Designing a minibinder against an actinomycete DUF4288 protein

How can a helical protein grip a surface that mixes exposed strand backbone, aromatic rings and charges of both signs? It must cover the rings while replacing the hydrogen bonds that polar groups would otherwise make with water. This is the problem posed by our target, a DUF4288 domain-containing protein from Actinomycetes. All structures and outcomes here come from computer prediction, not from experiment.

Target sequence: MASTYIAILLTRATSDADGYEPLYAEDFVLVTADGEEEARDKALAHGRAQETSYENDRGERITWKLLRVVDVSEVLDGSLGDGADLYSRHFRNYEAYRAFEPLLSGESL

Starting binder, 74 residues: SKKKITREFVERLFEEFIERLKEEGGLDDFEEAEQLIHEYLKKFIEENGMDSEDSDILFALLFKYLQRFFEENQ

Folding the sequences together gives this model.
Amino acid sequence: MASTYIAILLTRATSDADGYEPLYAEDFVLVTADGEEEARDKALAHGRAQETSYENDRGERITWKLLRVVDVSEVLDGSLGDGADLYSRHFRNYEAYRAFEPLLSGESL
Amino acid sequence: SKKKITREFVERLFEEFIERLKEEGGLDDFEEAEQLIHEYLKKFIEENGMDSEDSDILFALLFKYLQRFFEENQ
């Protein structure tokens, strides 16, 4: 019986252009699978299929690659309505989180 | 506070681009659509004076939307 999983994909844009600073993206995607192993395989295939390249406005050739499937977690709420819990991650080191999260940018609680 | 590129903004921009492609008959060829969106974005970025950080994100999102659009409409 198939279940719904959320997968977290880490991707990176690079270029051979001088001075290009890599850009990273964290994608949260849903997959339907019979178990975590199949879910992980589907997530990997999805991330590979989305790899692409293009030229930006400065003529730099940009290539997006999947770096890894960071996590795959079953969505236990059978309905995707208001208040559905999709993903949880627990940690104790707030200062590390604060330093990383661009939307917090060193803000104090 | 820095102006953010929001999902709502990107979606509206993409919808405008797709309507233009429909009028010009460019929806049959991904490579042609890719070239047209590149020209459109370059003009948009120049006219709005966007910095490279914002323009890089805009390009990433719109090309992802374009790829998804063609996959869904094949």

The binder's second helix lies against the target, with His38 at target Glu55 and Ile45 at target Asp57. On its third helix, Phe59 and Phe63 rest on target Tyr54, Ala60 meets target Trp64, and Asp56 and Lys64 form salt bridges with target Arg58 and Asp27, respectively.

Each trial mutates the reference, the best design so far, and is compared with it. Residues belong to the binder unless labelled as the target's.

Trial 1. Tyrosine goes in place of Lys42, arginine in place of Phe59 and isoleucine in place of Ala60. Lys42 grazes target Asp57, Phe59 lies across target Tyr54, Asn56 and Asp57, and Ala60 touches target Trp64. Predicted binding is weaker, and the reference stays. No reliable complex emerges, though losing the ring at 59 or putting β-branched isoleucine in a helix could each be costly.

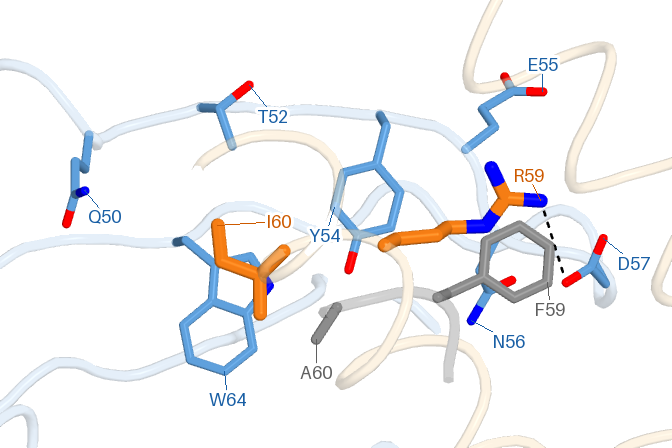
Arginine in place of Phe59 and isoleucine in place of Ala60, near target Tyr54, Asn56, Asp57 and Trp64, with old side chains gray, new ones orange and target residues blue. Dashes in these pictures mark polar contacts in a single prediction; only those that persist from model to model count as bonds in the text.

Trial 2. We put asparagine in place of Ser52, which brushes target Arg58, and leucine in place of Phe63, which rests on target Tyr54. The variant comes out behind in the prediction and is dropped. Its placement is uncertain, but leucine may cover the tyrosine less well than a flat ring does.

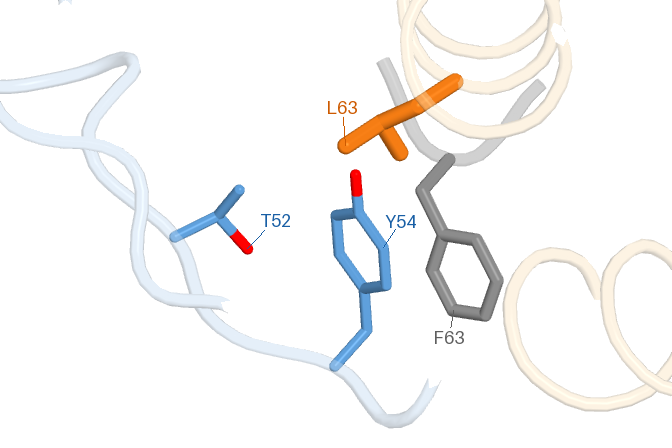
Leucine in place of Phe63, beside target Thr52 and Tyr54.

Trial 3. Lysine goes in place of both Glu34, at the fringe of target Ser53 and Tyr54, and Ser52, near target Arg58. The pair is predicted to be beneficial and gives a new reference. Lys34 hydrogen-bonds to the backbone of target Ser53, Lys52 lies along target Arg58, and Gln67 gains packing on target Gln50 and a hydrogen bond to target Thr52. These contacts apparently outweigh placing the lysines near like charges, target Arg61 and Arg58.

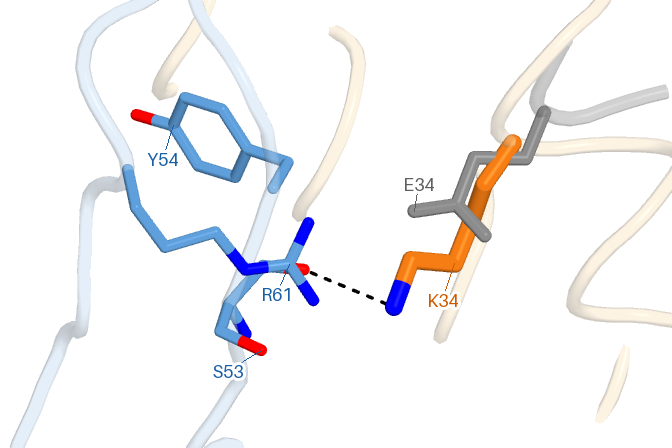
Lysine in place of Glu34, with target Ser53, Tyr54 and Arg61.

Trial 4. The mutations are tyrosine in place of His38 and arginine in place of Lys52. His38 now touches target Glu55 and Asn56, bonding to the latter's backbone, while Lys52 contacts target Arg58. This design scores below the reference and is set aside. Tyr38 keeps the packing without the hydrogen bond, and Gln67 loses its bond to target Thr52. Arg52 adds a salt bridge to target Glu60, which perhaps cannot offset the other changes.

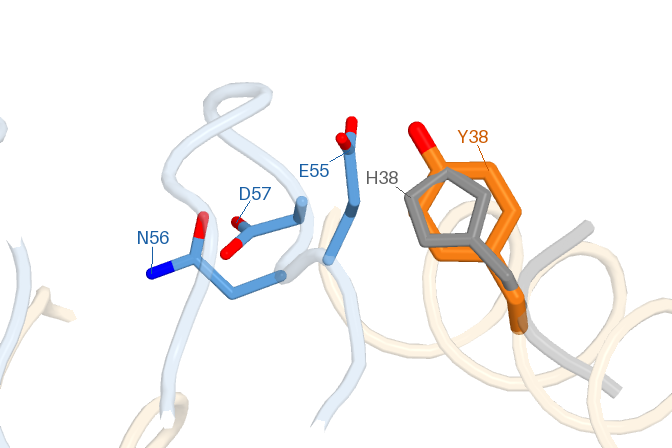
Tyrosine in place of His38, beside target Glu55, Asn56 and Asp57.

Trial 5. We try histidine in place of Lys52, which leans on target Arg58, and leucine in place of Ser55, just within reach of target Asp57 and Arg58. Predicted binding is much weaker, so neither is kept. The model cannot place the binder confidently; a bulky nonpolar group at 55 may suit this charged loop poorly.

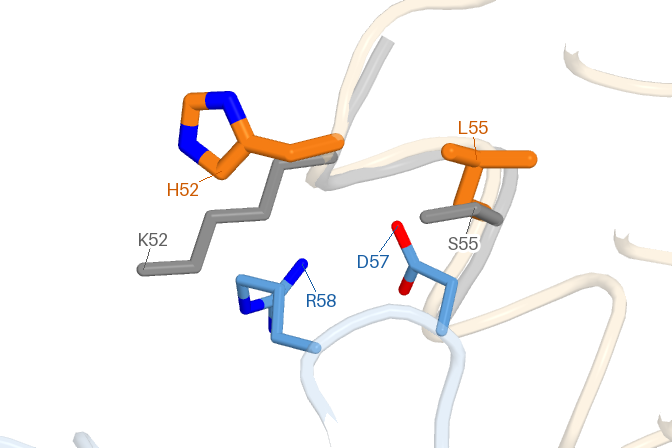
Histidine in place of Lys52 and leucine in place of Ser55, near target Asp57 and Arg58.

Trial 6. Arginine goes in place of His38, tyrosine in place of Ala60 and tryptophan in place of Glu71. The old residues contact, in turn, target Glu55 and Asn56, target Tyr54 and Trp64, and target Gln50. The set is predicted to be neutral, leaving the reference unchanged. Arg38 forms a salt bridge with target Glu55 and bonds to the nearby backbone. Tyr60 covers target Ala25 and Trp64 and bonds to target Asp27, while Trp71 rests on target Ala49 and Gln50. Lost hydrogen bonds, including that of Gln67 to target Thr52, may cancel these gains.

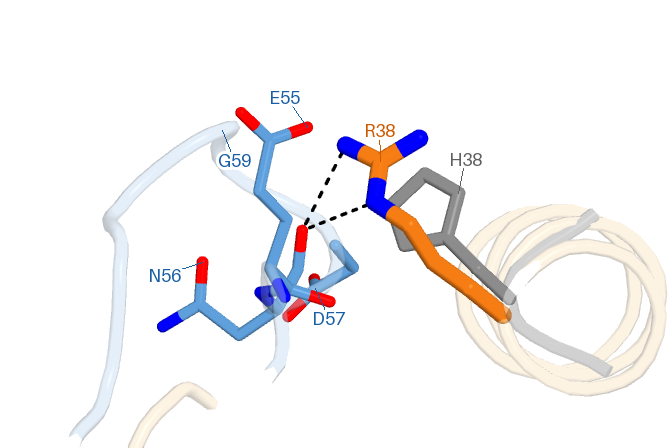
Arginine in place of His38, with target Glu55, Asn56 and Asp57.

Trial 7. Here we have leucine in place of Phe59, tyrosine in place of Phe63 and arginine in place of Lys64. Both phenylalanines touch target Tyr54, and the lysine pairs with target Asp27. The variant comes out level in the prediction and is not adopted. Leu59 touches target Asn56 and Asp57 but no longer Tyr54, and hydrogen bonds from His38, Gln67 and Glu71 disappear. Tyr63 preserves the ring contact and Arg64 the salt bridge, adding packing on target Gln50, which may explain the tolerance.

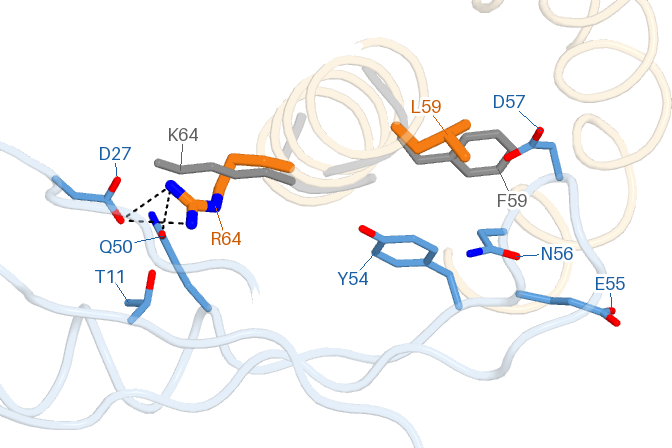
Leucine in place of Phe59 and arginine in place of Lys64, with target Asp27, Gln50, Tyr54, Asn56 and Asp57.

Trial 8. We put glutamine in place of Lys34, isoleucine in place of Lys42 and tryptophan in place of Phe63. The originals contact the target's Ser53 backbone, Asp57 and Tyr54, respectively. Predicted binding is about the same, and the reference holds. Gln34 makes no lasting contact, Ile42 still touches target Asp57, and Trp63 spans target Thr52 and Tyr54. The larger ring may compensate for backbone hydrogen bonds lost at 34, 38 and 67.

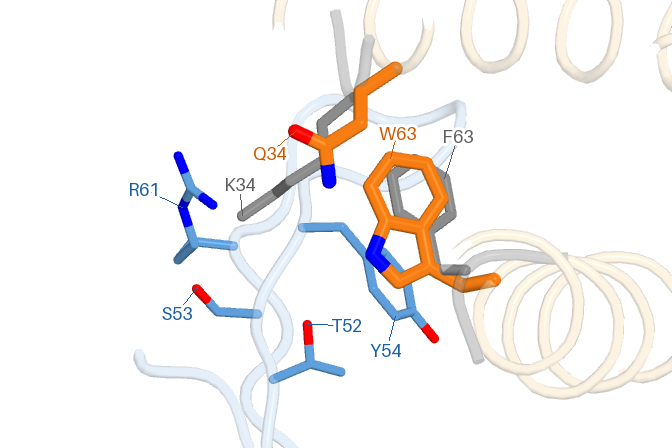
Tryptophan in place of Phe63 and glutamine in place of Lys34, near target Thr52, Ser53, Tyr54 and Arg61.

Trial 9. Serine goes in place of both Asp56 and Lys64, the partners of target Arg58 and Asp27, and methionine in place of Phe63, the neighbor of target Tyr54. The design scores far below the reference and is discarded. No dependable pose is found. Removing the salt bridges and the ring together plausibly strips away too much, though their shares cannot be separated.

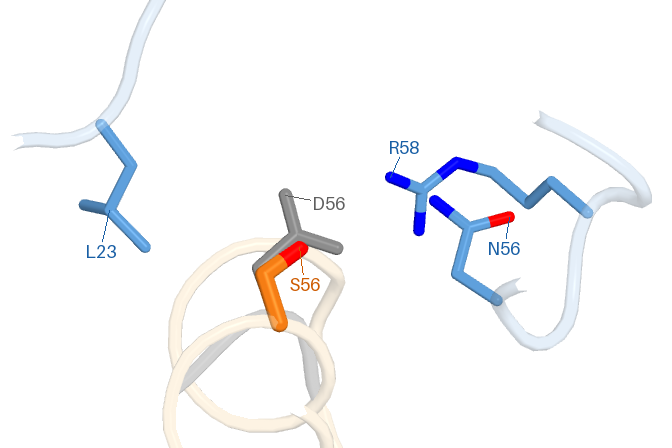
Serine in place of Asp56, overlaid on the earlier design's pose, with target Leu23, Asn56 and Arg58.

Trial 10. The mutations are glutamate in place of His38, histidine in place of Phe59 and lysine in place of Arg68. His38 meets target Glu55 and Asn56, Phe59 covers target Tyr54, Asn56 and Asp57, and Arg68 has no stable partner. Predicted binding is stronger, and this becomes the reference. Glu38 packs against target Tyr54 and Glu55, bonds to the latter's backbone and forms a salt bridge with target Arg61. His59 retains the old packing and bonds to the backbone of target Asp57, a residue that Ser55 now also hydrogen-bonds to. Lys68 only skims target His46 and Gln50, and Gln67 loses its bond to target Thr52. The likely lesson is that a polar ring and a complementary charge suit this surface, although neither is tested alone.

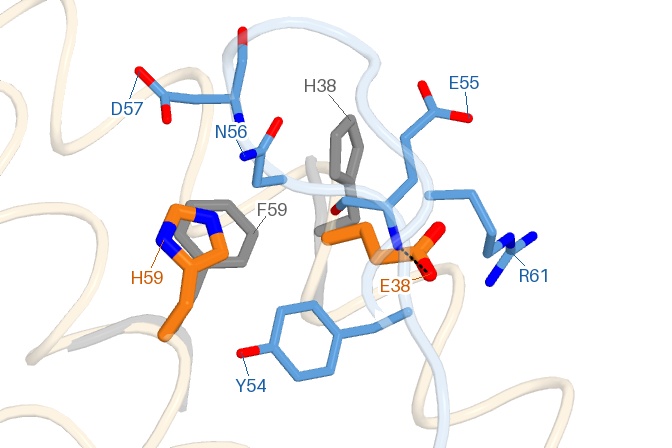
Histidine in place of Phe59 and glutamate in place of His38, with target Tyr54, Glu55, Asn56, Asp57 and Arg61.

Trial 11. We try valine in place of Ile45, tyrosine in place of Lys52 and glutamate in place of Asp56. Ile45 touches target Asp57, while the other two engage target Arg58. The combination is predicted to be strongly deleterious and is rejected. With no trustworthy pose, we can only suggest that this loop is sensitive to side-chain length and shape, since the charge at 56 is preserved.

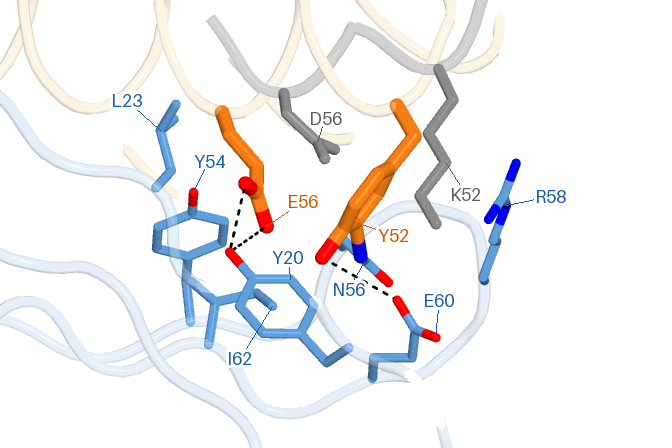
Glutamate in place of Asp56 and tyrosine in place of Lys52, near target Tyr20, Leu23, Asn56 and Arg58.

Trial 12. Valine goes in place of Ile45, against target Asp57, and glutamate in place of Leu61, which has no steady target contact. The variant comes out far behind in the prediction and is dropped. Val45 still touches target Asp57, and Glu61 finds no partner. Elsewhere Lys4 meets target Leu103, while Lys34 and Glu38 approach like charges, target Arg61 and Glu55. The mutated residues' contacts do not explain the loss; the binder's own helix packing may be disturbed.

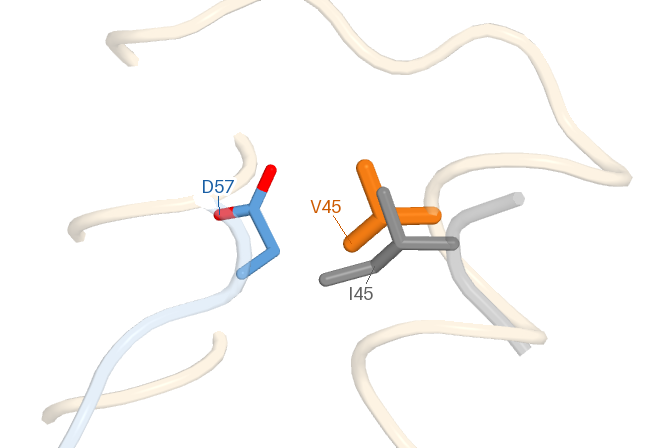
Valine in place of Ile45, beside target Asp57.

Trial 13. We put histidine in place of Lys34, now hydrogen-bonded to target Thr52 and the target Ser53 backbone, and threonine in place of Glu71, bonded to target Gln50. Predicted binding is much weaker, and the reference remains. The pose is unreliable. Shorter side chains may fail to reach these partners, but glutamine at 34 loses contact in a neutral trial, so reach there is unlikely to be the whole explanation.

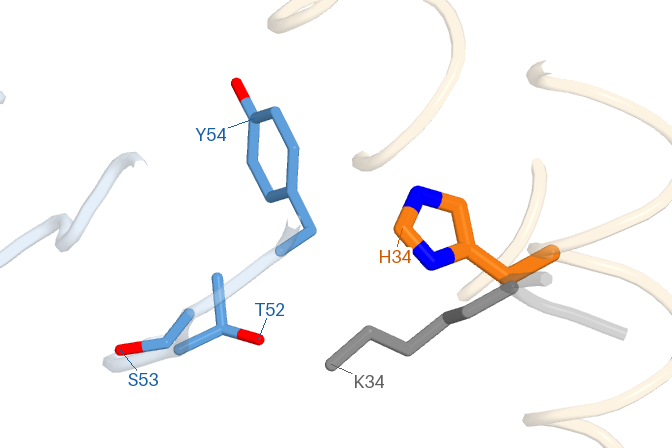
Histidine in place of Lys34, with target Thr52, Ser53 and Tyr54.

Trial 14. Leucine goes in place of Lys64, glutamate in place of Lys68 and arginine in place of Glu71. Lys64 pairs with target Asp27, Lys68 skims target His46 and Gln50, and Glu71 bonds to target Gln50. The design scores far below the reference and is not kept. It yields no credible complex. As in trial 9, the positive charge at 64 is gone, making the lost salt bridge a reasonable suspect.

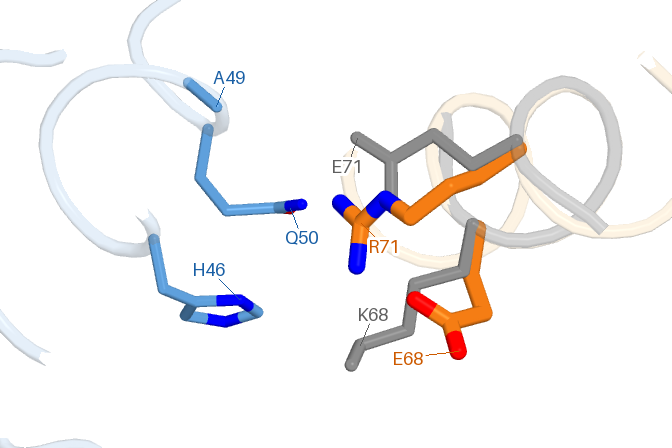
Arginine in place of Glu71 and glutamate in place of Lys68, overlaid on the earlier design's pose, near target His46, Ala49 and Gln50.

Trial 15. We try leucine in place of Ile5, lysine in place of Gln35 and arginine in place of Glu71. Only Glu71 has a steady partner, target Gln50. This variant comes out ahead in the prediction and becomes the reference. Leu5 and Lys35 make no stable contact, Arg71 only grazes target His46 and Gln50, and Asp56 is no longer close to the like charge of target Asp57. Eased repulsion may help, but the contacts leave the gain largely unexplained. Arg71 alone is evidently an unlikely cause of the loss in trial 14.

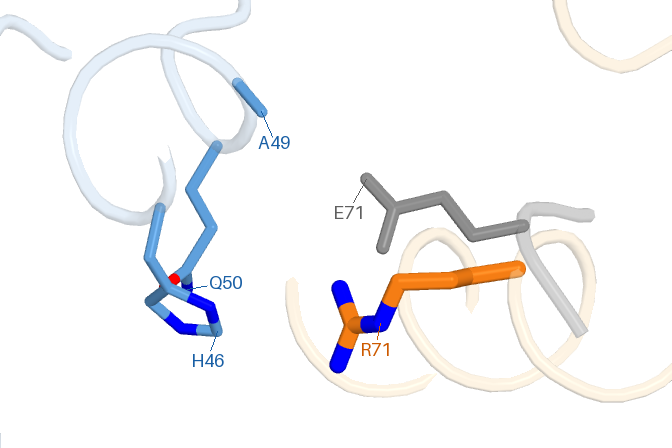
Arginine in place of Glu71, with target His46, Ala49 and Gln50.

Trial 16. Arginine goes in place of Lys34, Ile57 and Gln67. Lys34 bonds to target Thr52 and Ser53, Ile57 brushes target Leu23, and Gln67 packs on target Gln50 while bonding to the target Ala49 backbone. The set is predicted to be strongly deleterious and is discarded. The binder's position is unresolved; large charged groups may fit badly where smaller side chains sat.

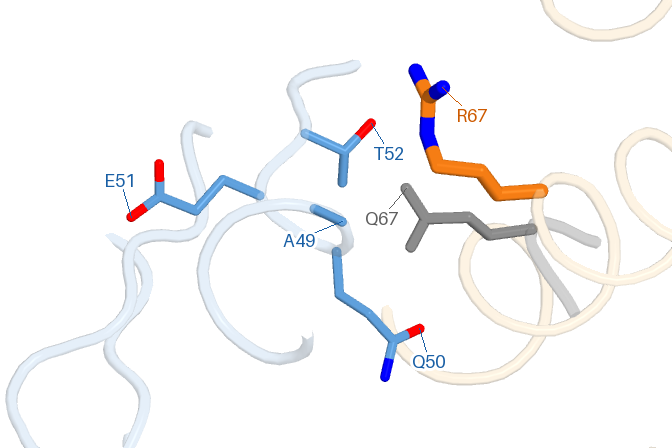
Arginine in place of Gln67, near target Ala49, Gln50, Glu51 and Thr52.

Trial 17. We put glutamate in place of both Lys4 and Leu61, neither in steady target contact, and glutamine in place of Glu38, which engages target Tyr54, Glu55 and Arg61. Predicted binding is far weaker, so the reference stands. The new glutamates find no partners, and Gln38 shifts to target Asn56, giving up the salt bridge. Ser55 and His59 lose their bonds to target Asp57, Asp56 again nears that like charge, and Ile57 packs on target Leu23. The weakened polar network may be responsible, but Glu61 also accompanies the large loss in trial 12.

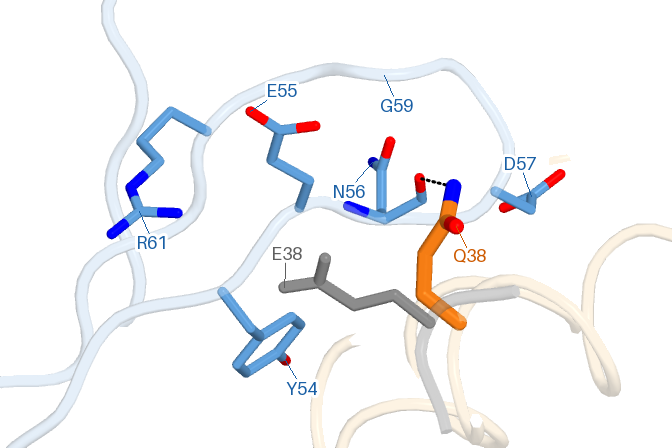
Glutamine in place of Glu38, with target Tyr54, Glu55, Asn56, Asp57 and Arg61.

The best design is that of trial 15, which also carries the mutations of trials 3 and 10. Its predicted binding is far stronger than that of the start, and its interface is modelled with confidence.

Final sequence: SKKKLTREFVERLFEEFIERLKEEGGLDDFEEAKKLIEEYLKKFIEENGMDKEDSDILHALLFKYLQKFFRENQ

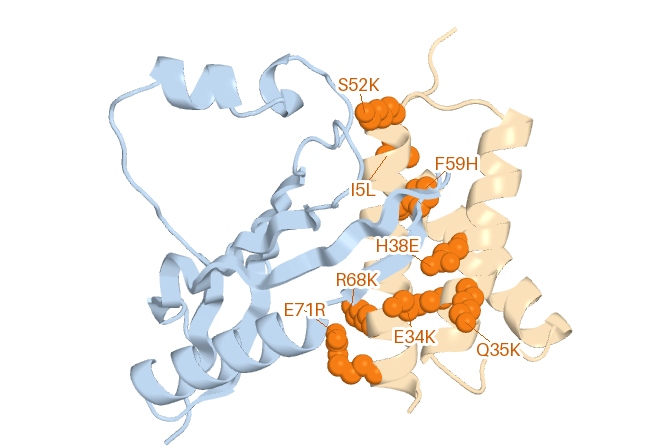
The whole final complex, with the target pale blue, the binder pale orange and side chains that differ from the start as orange spheres.

What does this target want? The predictions favor rings over target Tyr54: phenylalanine at 63, where tyrosine and tryptophan appear tolerated, and histidine at 59, which can both pack and hydrogen-bond. Around these they favor complementary charges, with Glu38 facing target Arg61, Asp56 facing target Arg58, and lysine or arginine at 64 facing target Asp27. Lys34 and Gln67 supply hydrogen bonds to exposed backbone. Lys42, Ile45, Lys52 and small, polar Ser55 surround the target's Asp57–Arg58 loop, while Ala60 meets target Trp64.

The predictions disfavor variants with a nonaromatic residue at 63, an uncharged one at 64, a replacement for Asp56 or Lys52, valine at 45 or glutamate at 61. Every trial changes several residues, so these preferences remain inferences about individual positions.